Mutating a minibinder against a nitroreductase family protein

The target was a nitroreductase family deazaflavin-dependent oxidoreductase from Ktedonobacterales.

Target sequence: MTTDSLQSTTQANASEKAPAIFTLINRLMIPLLRSPLHGIASHTLVLLSFQGRKTGKTYTFPTGYTQQGNQIEVISSRSWWKNLRGNARVTLWLRGKKRTGEAEVFYGDETVAQALIPLAGRSRQMRKLYEIELDAQGQPEEEGVRRAALATALVRVRLDP

Starting minibinder: GAEEDFEMFLILLAERPATPLIIKNFIMQLRFDAAEEEIKKELSGEEREKALKELAEARDKYLTAFFKEYRKRLKENAGDNPYDKPD

This is the structural model for those sequences.
């Protein structure tokens, strides 16, 4: 029957096991990053946790990150960052350790554009995700970077000591 | 390389839309990586440069189509993703 094409979504295609396997993989990332076995994924993903502004509900999910000194940066085109406006307190499970910090959010501005440049410069897939082209010198084109930044948030977490 | 491909696979998987699509993309990137290594080992000079250019164009075309579909599925799943709800 149909192979693993781009048309396939959550389908197992003649097997109920494939949807369950994919769902299981997605749901294992949270406990893995909280456990001593974090080393498999911990250099790429951080577990970010915070409370919603209206409901007080706790949201906890894995996301890609970079780190410079005591700052963790997360780039997202999703809307969850809106809960972090106003220097919100967050919890991180970072490389196997629980950390806390204060989140600052940037959206659609030059700060976000500057954060996108190194990712686009090093990652072909990030360039395709954000629709950023390289110029003749192999650097991300400024117009593409600024266009991508207009719809992108940067969450910068300053870790507590 | 394979490390970058795996890192990207983890990042895309963390967003959780279209998991089978993301797994296929990871496998395809590994296949593109293997082809690149084979070209570098088997060819040299102008032949290698031409083959690498053609491979890069094929990868680019594949990734353009993949991310077009990935972005579409992100939009379709926004209302069902608890991280996208306004608070």
């Amino acid at each position: 029957m149909t192979t693993d094409s781009l048309q396939s979504t959550t389908q197992a295609n003649a097997s109920e096991k494939a949807p369950a396997i994919f769902t299981l993989i997605n749901r294992l990332m949270i406990p893995l990053l909280r456990s001593p076995l974090h080393g498999i994924a911990s250099h790429t993903l951080v577990l970010l946790s915070f409370q919603g502004r209206k409901t007080g509900k706790t949201y906890t999910f894995p996301t890609g990150y970079t780190q410079q000194g005591n700052q963790i940066e997360v780039i997202s085109s999703r809307s969850w960052w809106k809960n972090l406006r106003g220097n919100a307190r967050v919890t991180l499970w970072l490389r196997g350790k629980k950390r806390t910090g204060e989140a600052e959010v940037f959206y659609g501005d030059e700060t976000v554009a500057q954060a996108l440049i190194p990712l686009a410069g090093r990652s072909r897939q990030m360039r395709k995700l954000y629709e950023i082209e390289l110029d003749a010198q192999g650097q991300p084109e400024e117009e593409g970077v600024r266009r991508a930044a207009l719809a992108t948030a940067l969450v910068r977490v300053r870790l507590d000591p | 390389g394979a490390e970058e491909d795996f890192e990207m696979f983890l990042i895309l998987l963390a967003e959780r839309p279209a998991t089978p699509l993301i797994i296929k993309n990871f496998i395809m990137q590994l296949r593109f990586d293997a082809a690149e290594e084979e070209i570098k080992k088997e060819l040299s000079g102008e032949e290698r440069e031409k083959a690498l250019k053609e491979l890069a164009e094929a990868r680019d075309k594949y990734l353009t189509a993949f991310f077009k579909e990935y972005r579409k599925r992100l939009k379709e799943n926004a209302g069902d993703n608890p991280y996208d709800k306004p608070d």

However plausible they seem, all the structures and binding effects here were computed, not measured.

1. Phe67→Val/Tyr83→Leu was made on the starting binder, our first baseline. Phe67, in the third helix, lay against target Gln125, Lys128 and Leu129. Tyr83, in the tail loop, touched target Phe61 and shared a backbone hydrogen bond with Trp80. The variant ranked far worse and gave no reliable pose. Losing both aromatic rings probably removed too much packing surface, though either mutation could have been responsible.

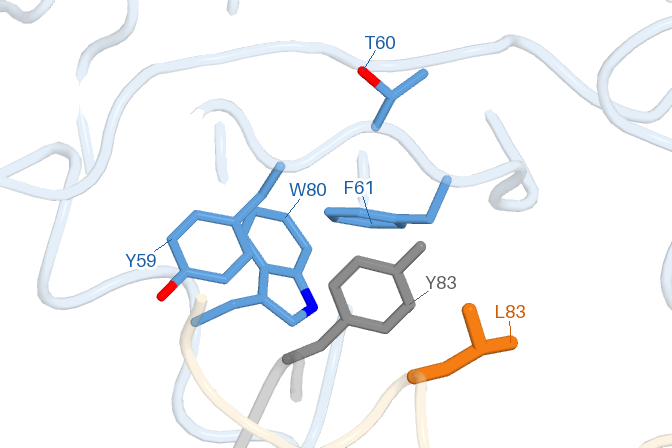
Tyr83→Leu, overlaid on the earlier pose near target Tyr59, Phe61 and Trp80, with the old side chain gray, the new one orange and target residues blue. The close-ups each come from a single predicted structure, whose polar contacts are dashed; a bond that most other predictions lack is treated as absent in the text.

2. In Glu7→Arg/Thr19→Ser/Leu74→Met, the first-helix Glu7 had rested on target Thr44, while Thr19 and Leu74 only grazed target Phe22 and Arg78. This was predicted to boost binding, and it became the baseline. In a shifted pose, Arg7 reached Ile40 and hydrogen-bonded to Thr44, and binder Asp5 bonded to target Gln125. Ser19 and Met74 made little contact, so arginine's longer reach was a plausible, unisolated contributor.

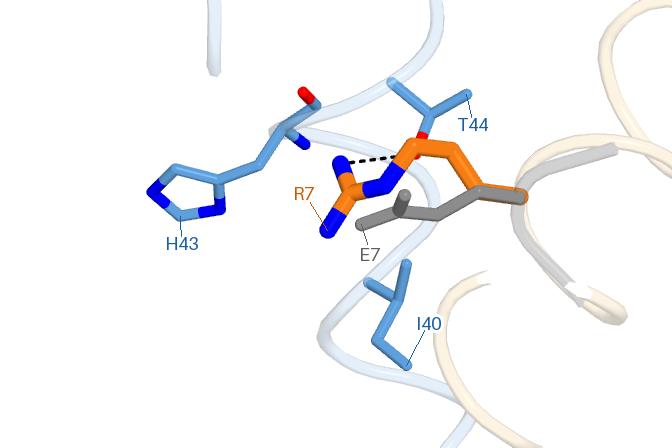
Glu7→Arg beside target Ile40, His43 and Thr44, with the old binder overlaid on the new pose.

3. Asn81→Phe/Pro86→Val changed two tail residues that had only brushed the target, Asn81 at Arg78 and Pro86 at Ser79, Lys82 and Asn83. Predicted binding was stronger, and both were carried forward. Val86 settled against Ser79 and Lys82, while Phe81 found no lasting partner. Binder Pro82 now met target Phe61, and Tyr83 gained Arg78 and the Pro62 backbone, although Asp84 lost some contacts. Removing a proline may have let the tail reseat.

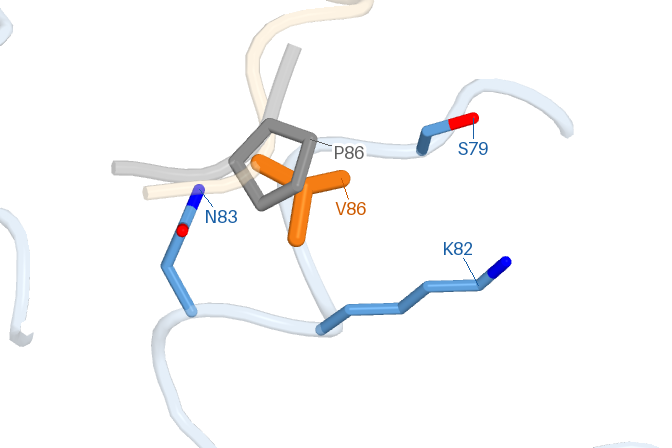
Pro86→Val beside target Ser79, Lys82 and Asn83, with the old binder overlaid on the new pose.

4. Next came Arg59→Met/Arg73→Ile, in the third helix. Arg59 had leaned on target Arg124 despite their like charges, and Arg73 had skimmed target Ser15. The result was a predicted loss. Met59 kept the packing without the repulsion, and Ile73 had no stable contact. Elsewhere, binder Glu4, Met74 and Tyr83 lost contacts, so any benefit from relieving the repulsion was apparently outweighed.

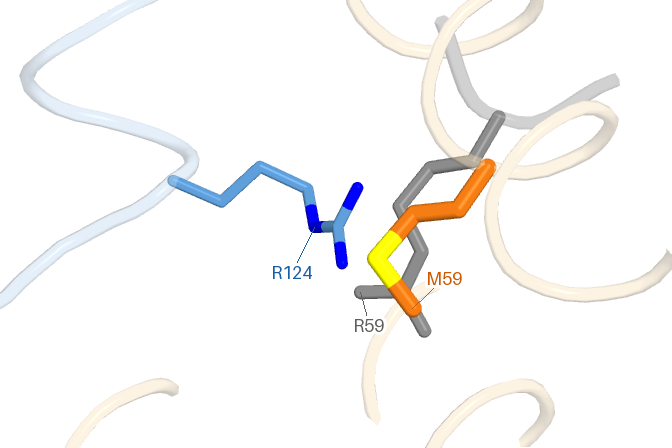
Arg59→Met beside target Arg124.

5. Ala18→Val/Asp60→Asn altered a loop alanine that touched target Phe22 and a third-helix aspartate that formed a salt bridge with target Lys128. The pair was expected to hurt and was dropped. Val18 left Phe22 and only grazed Ile21, while Asn60 held Lys128 through a neutral hydrogen bond. The cost could not be assigned to either change.

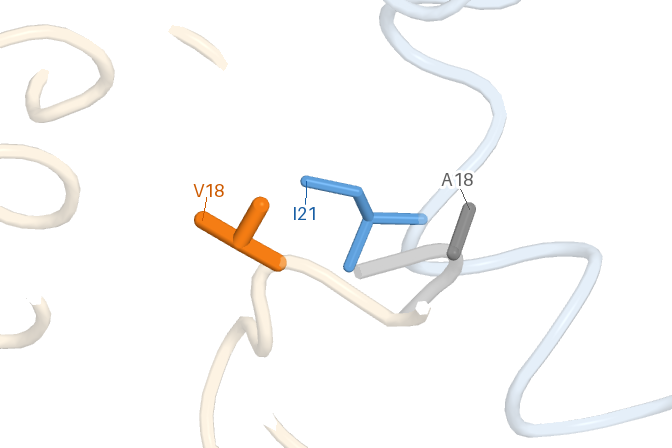
Ala18→Val near target Ile21, with the old binder overlaid on the new pose.

6. Before Glu4→His/Ala18→Gly/Leu63→Met, Glu4 paired with target Arg122 and touched Ser123, Ala18 met Phe22, and the third-helix Leu63 sat against Arg124, Gln125 and Lys128. This variant ranked worse than the baseline. His4 still touched Arg122 but without a salt bridge, Gly18 left Phe22, and Met63 kept leucine's partners. The lost charge pair may have mattered, as may methionine's greater flexibility.

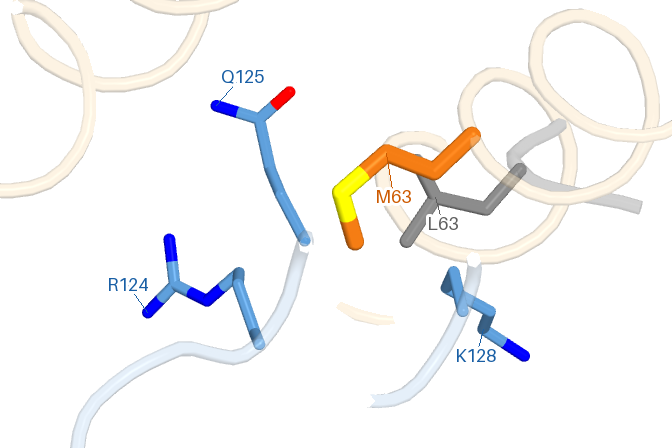
Leu63→Met among target Arg124, Gln125 and Lys128.

7. Phe6→His/Glu15→Gly/Leu63→Val combined Leu63, on that same patch, with two first-helix residues at the margins, Phe6 near target Ile40 and Glu15 near Thr63 and Arg78. A large predicted loss followed, with no trustworthy pose to inspect. Glycine and valine both suit helices poorly, and valine is shorter than leucine, so the helices and their packing may both have suffered.

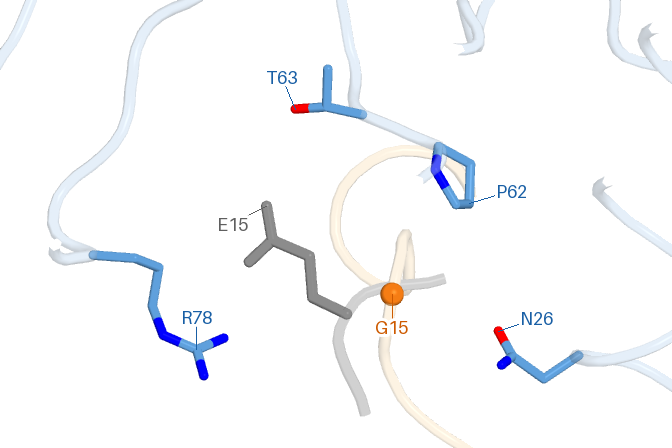
Glu15→Gly, overlaid on the earlier pose near target Pro62, Thr63 and Arg78.

8. In Phe6→Arg/Ala18→Glu/Lys85→Asp, Phe6 had been close to target Ile40 and Ala18 against Phe22. The tail's Lys85 had lain on target Tyr59, its backbone bonded to target Asn83. Predicted binding was weaker. The pose moved, and none of the new residues made a firm contact. Aspartate's short side chain probably could not replace lysine's along the tyrosine ring, but the lost Phe22 contact was another candidate.

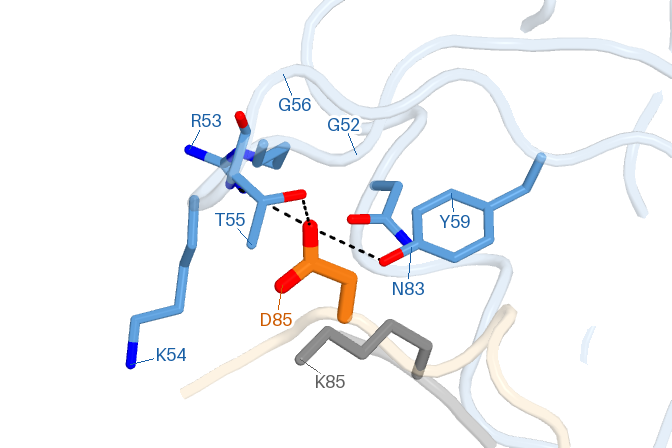
Lys85→Asp near target Arg53, Lys54, Tyr59 and Asn83, with the old binder overlaid on the new pose.

9. Phe67→Leu/Phe81→Ala/Lys85→Asn returned to Phe67, which covered target Gln125, Lys128 and Leu129. Phe81 had no regular partner, and Lys85 engaged target Tyr59 and Asn83. The mutations were predicted to diminish binding greatly. Leu67 no longer reached Gln125, Ala81 stayed unengaged, and Asn85 kept only the backbone bond as the pose shifted. Together with the earlier valine, this suggested that position 67 needed its broad ring, although neither test isolated it.

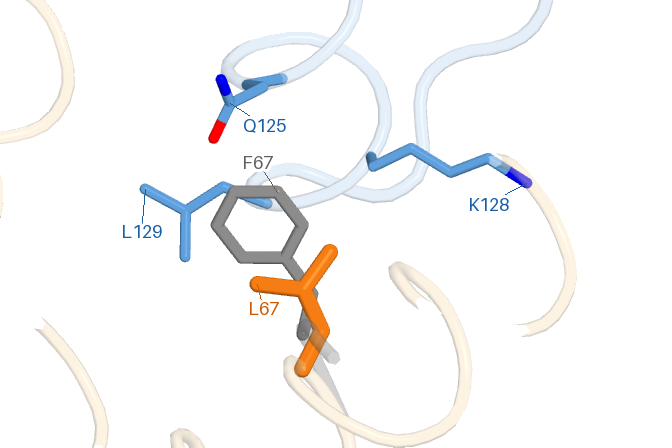
Phe67→Leu beside target Gln125, Lys128 and Leu129.

10. Leu10→Gln/Arg71→Glu/Asp87→Asn spanned the binder. Leu10, in the first helix, nestled against target Ala41, Thr44 and Leu45. Arg71, in the third, bonded to the target backbone at Lys128 and Leu129 and paired with Glu131. The terminal Asp87 hydrogen-bonded along the target's Arg53–Thr55 loop and to Tyr59 and Asn83. The variant ranked far worse, and no dependable pose emerged. A polar group on a greasy patch, an acid facing Glu131 and a neutralized aspartate were all plausible causes.

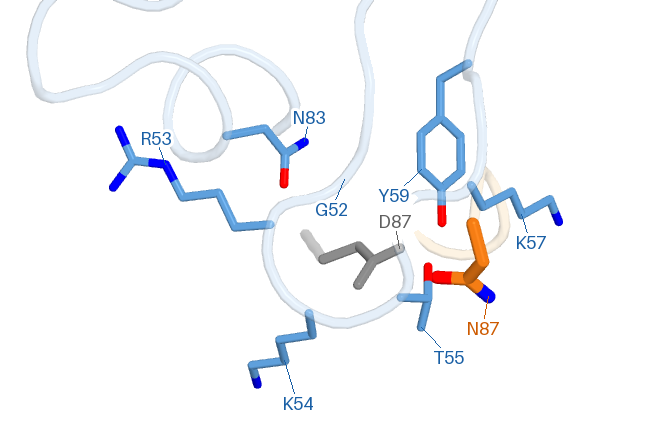
Asp87→Asn, overlaid on the earlier pose near target Arg53, Lys54, Thr55 and Tyr59.

11. Ala14→Lys/Arg71→Lys/Asp87→Gly revisited those Arg71 and Asp87 networks, along with a first-helix alanine tucked against target Leu45 and Pro62. It was expected to hurt badly. In the altered pose, Lys14 traded Leu45 for Thr63, and Lys71 kept the Glu131 salt bridge but lost the bond to Lys128. Gly87 retained only a backbone bond to target Asn83. Losing the aspartate's network was probably costly, though the lysines may have contributed.

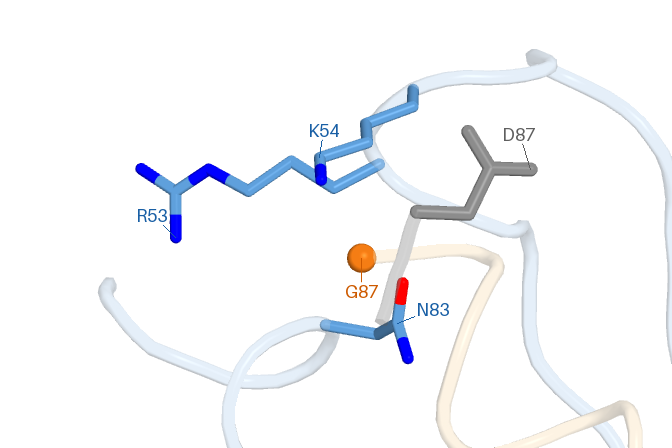
Asp87→Gly near target Arg53, Lys54 and Asn83, with the old binder overlaid on the new pose.

12. Ala14→Met/Asp84→His replaced the alanine beside target Leu45 and Pro62 and the tail aspartate paired with target Arg78. This brought a predicted loss. Met14 added Ile25 to its contacts, while His84 touched Arg78 and made a backbone bond to Ser79, without the salt bridge. Binder Glu4, Asp5 and Asp60 lost contacts as the pose moved. Extra bulk may have displaced the helix, or the missing charge may have loosened the tail.

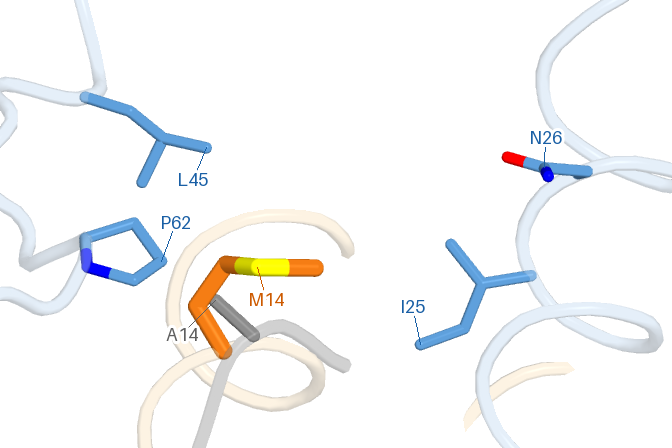
Ala14→Met among target Ile25, Leu45 and Pro62.

13. With Ala18→Asp/Ile23→Val/Asp60→Ser, we had two residues that rested on target Phe22, plus the salt bridge to Lys128. Predicted binding was essentially unchanged, and the baseline stayed. Asp18 and Val23 both disengaged, Ser60 hydrogen-bonded to Lys128, and binder Phe6 picked up target Leu32. Those Phe22 contacts and that salt bridge therefore seemed dispensable or replaceable, which made them doubtful explanations for earlier losses.

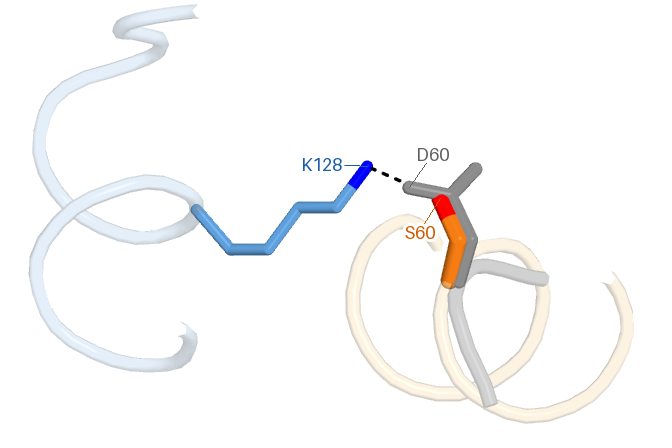
Asp60→Ser beside target Lys128.

14. Met8→Ala/Met74→Gln removed a first-helix methionine lying on target Gln125 and Met126 and a third-helix methionine on target Arg78. The variant ranked about level with the baseline and was not adopted. Ala8 still touched Gln125, binder Leu12 took over Met126, and Gln74 stayed against Arg78. A neighbor filling in and a replacement of similar length probably explained the tolerance.

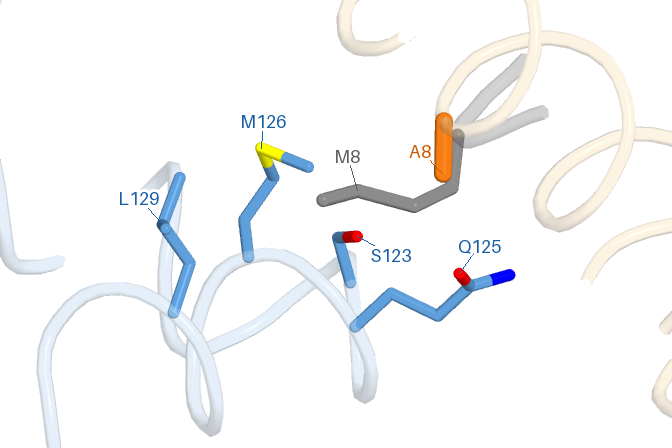
Met8→Ala near target Gln125, Met126 and Leu129.

15. In Glu4→Ser/Ser19→Thr/Pro82→Ala, Glu4 had engaged target Arg122 and Ser123, Ser19 had skimmed Phe22, and the tail's Pro82 had met Phe61. The combination was predicted to diminish binding. Ser4 and Thr19 held no lasting contacts, and Ala82 moved to Tyr59. Binder Tyr83 lost its hold on target Pro62, Arg78 and Ser79, while Asp84 gained contacts. Proline may have been shaping the tail, and losing the Glu4 charge may again have counted.

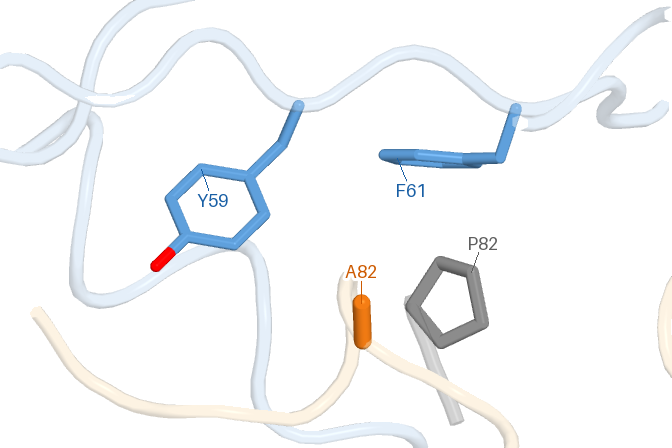
Pro82→Ala near target Tyr59 and Phe61.

16. Ala14→Thr/Pro20→Val/Leu63→Gln involved one residue in each helix: Ala14 on target Leu45 and Pro62, Pro20 on Phe22, and Leu63 on Arg124, Gln125 and Lys128. It ranked worse. The pose shifted, Thr14 added Thr63, Val20 disengaged, and Gln63 exchanged leucine's packing for a hydrogen bond to Arg124. That bond was probably poor compensation, and another enlargement at position 14 may have disturbed the fit.

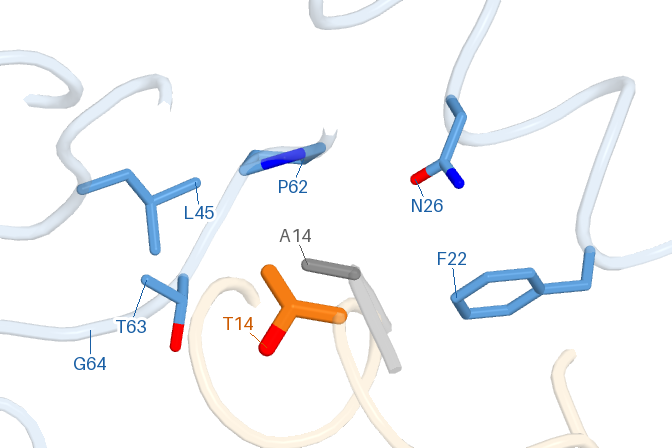
Ala14→Thr near target Leu45, Pro62 and Thr63.

17. Before Arg16→Gly/Pro20→Glu/Tyr83→Glu, the loop residue Arg16 had no consistent partner and Pro20 touched target Phe22. Tyr83 lay against target Phe61, Arg78 and Trp80, bonding to the backbone at Pro62, Ser79 and Trp80. Here there was a predicted gain, and the variant became the baseline. Gly16 and Glu20 made no stable contacts. In the new pose, Glu83 fitted against Tyr59, Phe61 and Trp80 and formed a salt bridge with Arg78. Binder Glu15 gained a bond to the target's Gly64 backbone, while Arg7 and Lys85 lost packing. The new charge pair was a likely contributor, though not tested alone.

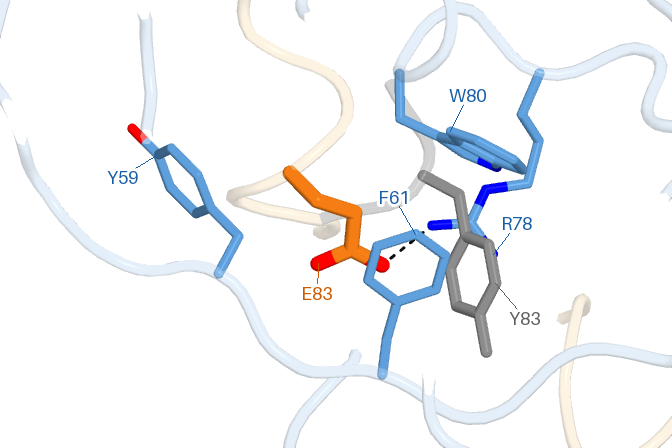
Tyr83→Glu among target Tyr59, Phe61, Arg78 and Trp80, with the old binder overlaid on the new pose.

18. Met8→Leu/Glu83→Trp changed the methionine on target Gln125 and Met126 and the glutamate that had just paired with Arg78. This was expected to hurt, so the baseline stood. Leu8 kept both partners. Trp83 touched Phe61 and Trp80 in a shifted pose, but lost Tyr59, the salt bridge and a backbone bond to target Asn83. Charge seemed to serve this position better than aromatic bulk, though Leu8 could have shared in the loss.

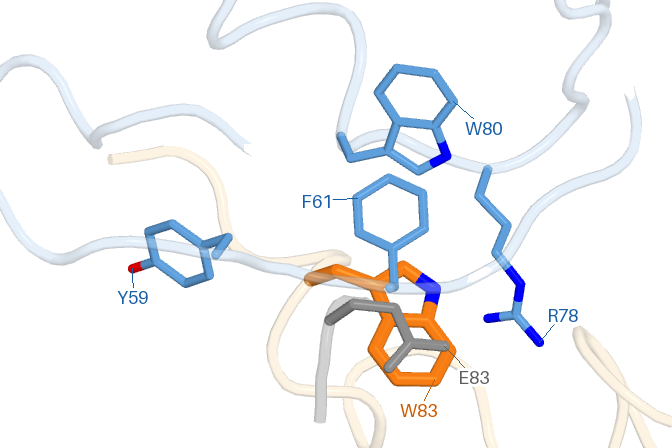
Glu83→Trp among target Tyr59, Phe61, Arg78 and Trp80.

The best design overall was variant 17, which ranked far better than the start and had a confidently predicted interface. It carried Glu7→Arg/Arg16→Gly/Thr19→Ser/Pro20→Glu/Leu74→Met/Asn81→Phe/Tyr83→Glu/Pro86→Val.

Final minibinder: GAEEDFRMFLILLAEGPASELIIKNFIMQLRFDAAEEEIKKELSGEEREKALKELAEARDKYLTAFFKEYRKRMKENAGDFPEDKVD

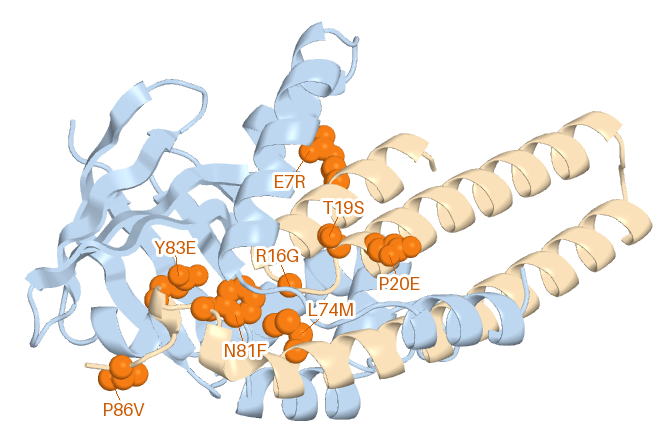
The whole final complex, with the target pale blue, the binder pale orange and the side chains that differ from the start as orange spheres.

Because mutations always came in groups, the lessons for individual positions remained inferences. On the first helix, the predictions favored nonpolar Leu10 and Ile11 around target Thr44, Leu45 and Met126, and a small Ala14 against Leu45 and Pro62. On the third, they favored Leu63 and the ring of Phe67 over the target's Arg124–Leu129 stretch, with Arg71 bonding to its backbone and pairing with Glu131.

For the positively charged target surface facing the tail, the predictions favored acids: Glu83 and Asp84 at Arg78, and Asp87 hydrogen-bonded to the Arg53–Thr55 loop and Tyr59. Val86 supplied packing against target Lys82. Binder positions 8, 60 and 74 appeared more forgiving. What the predictions argued against was enlarging Ala14, replacing Leu63, shrinking Phe67, altering Arg71, or stripping the charge from the tail's acids.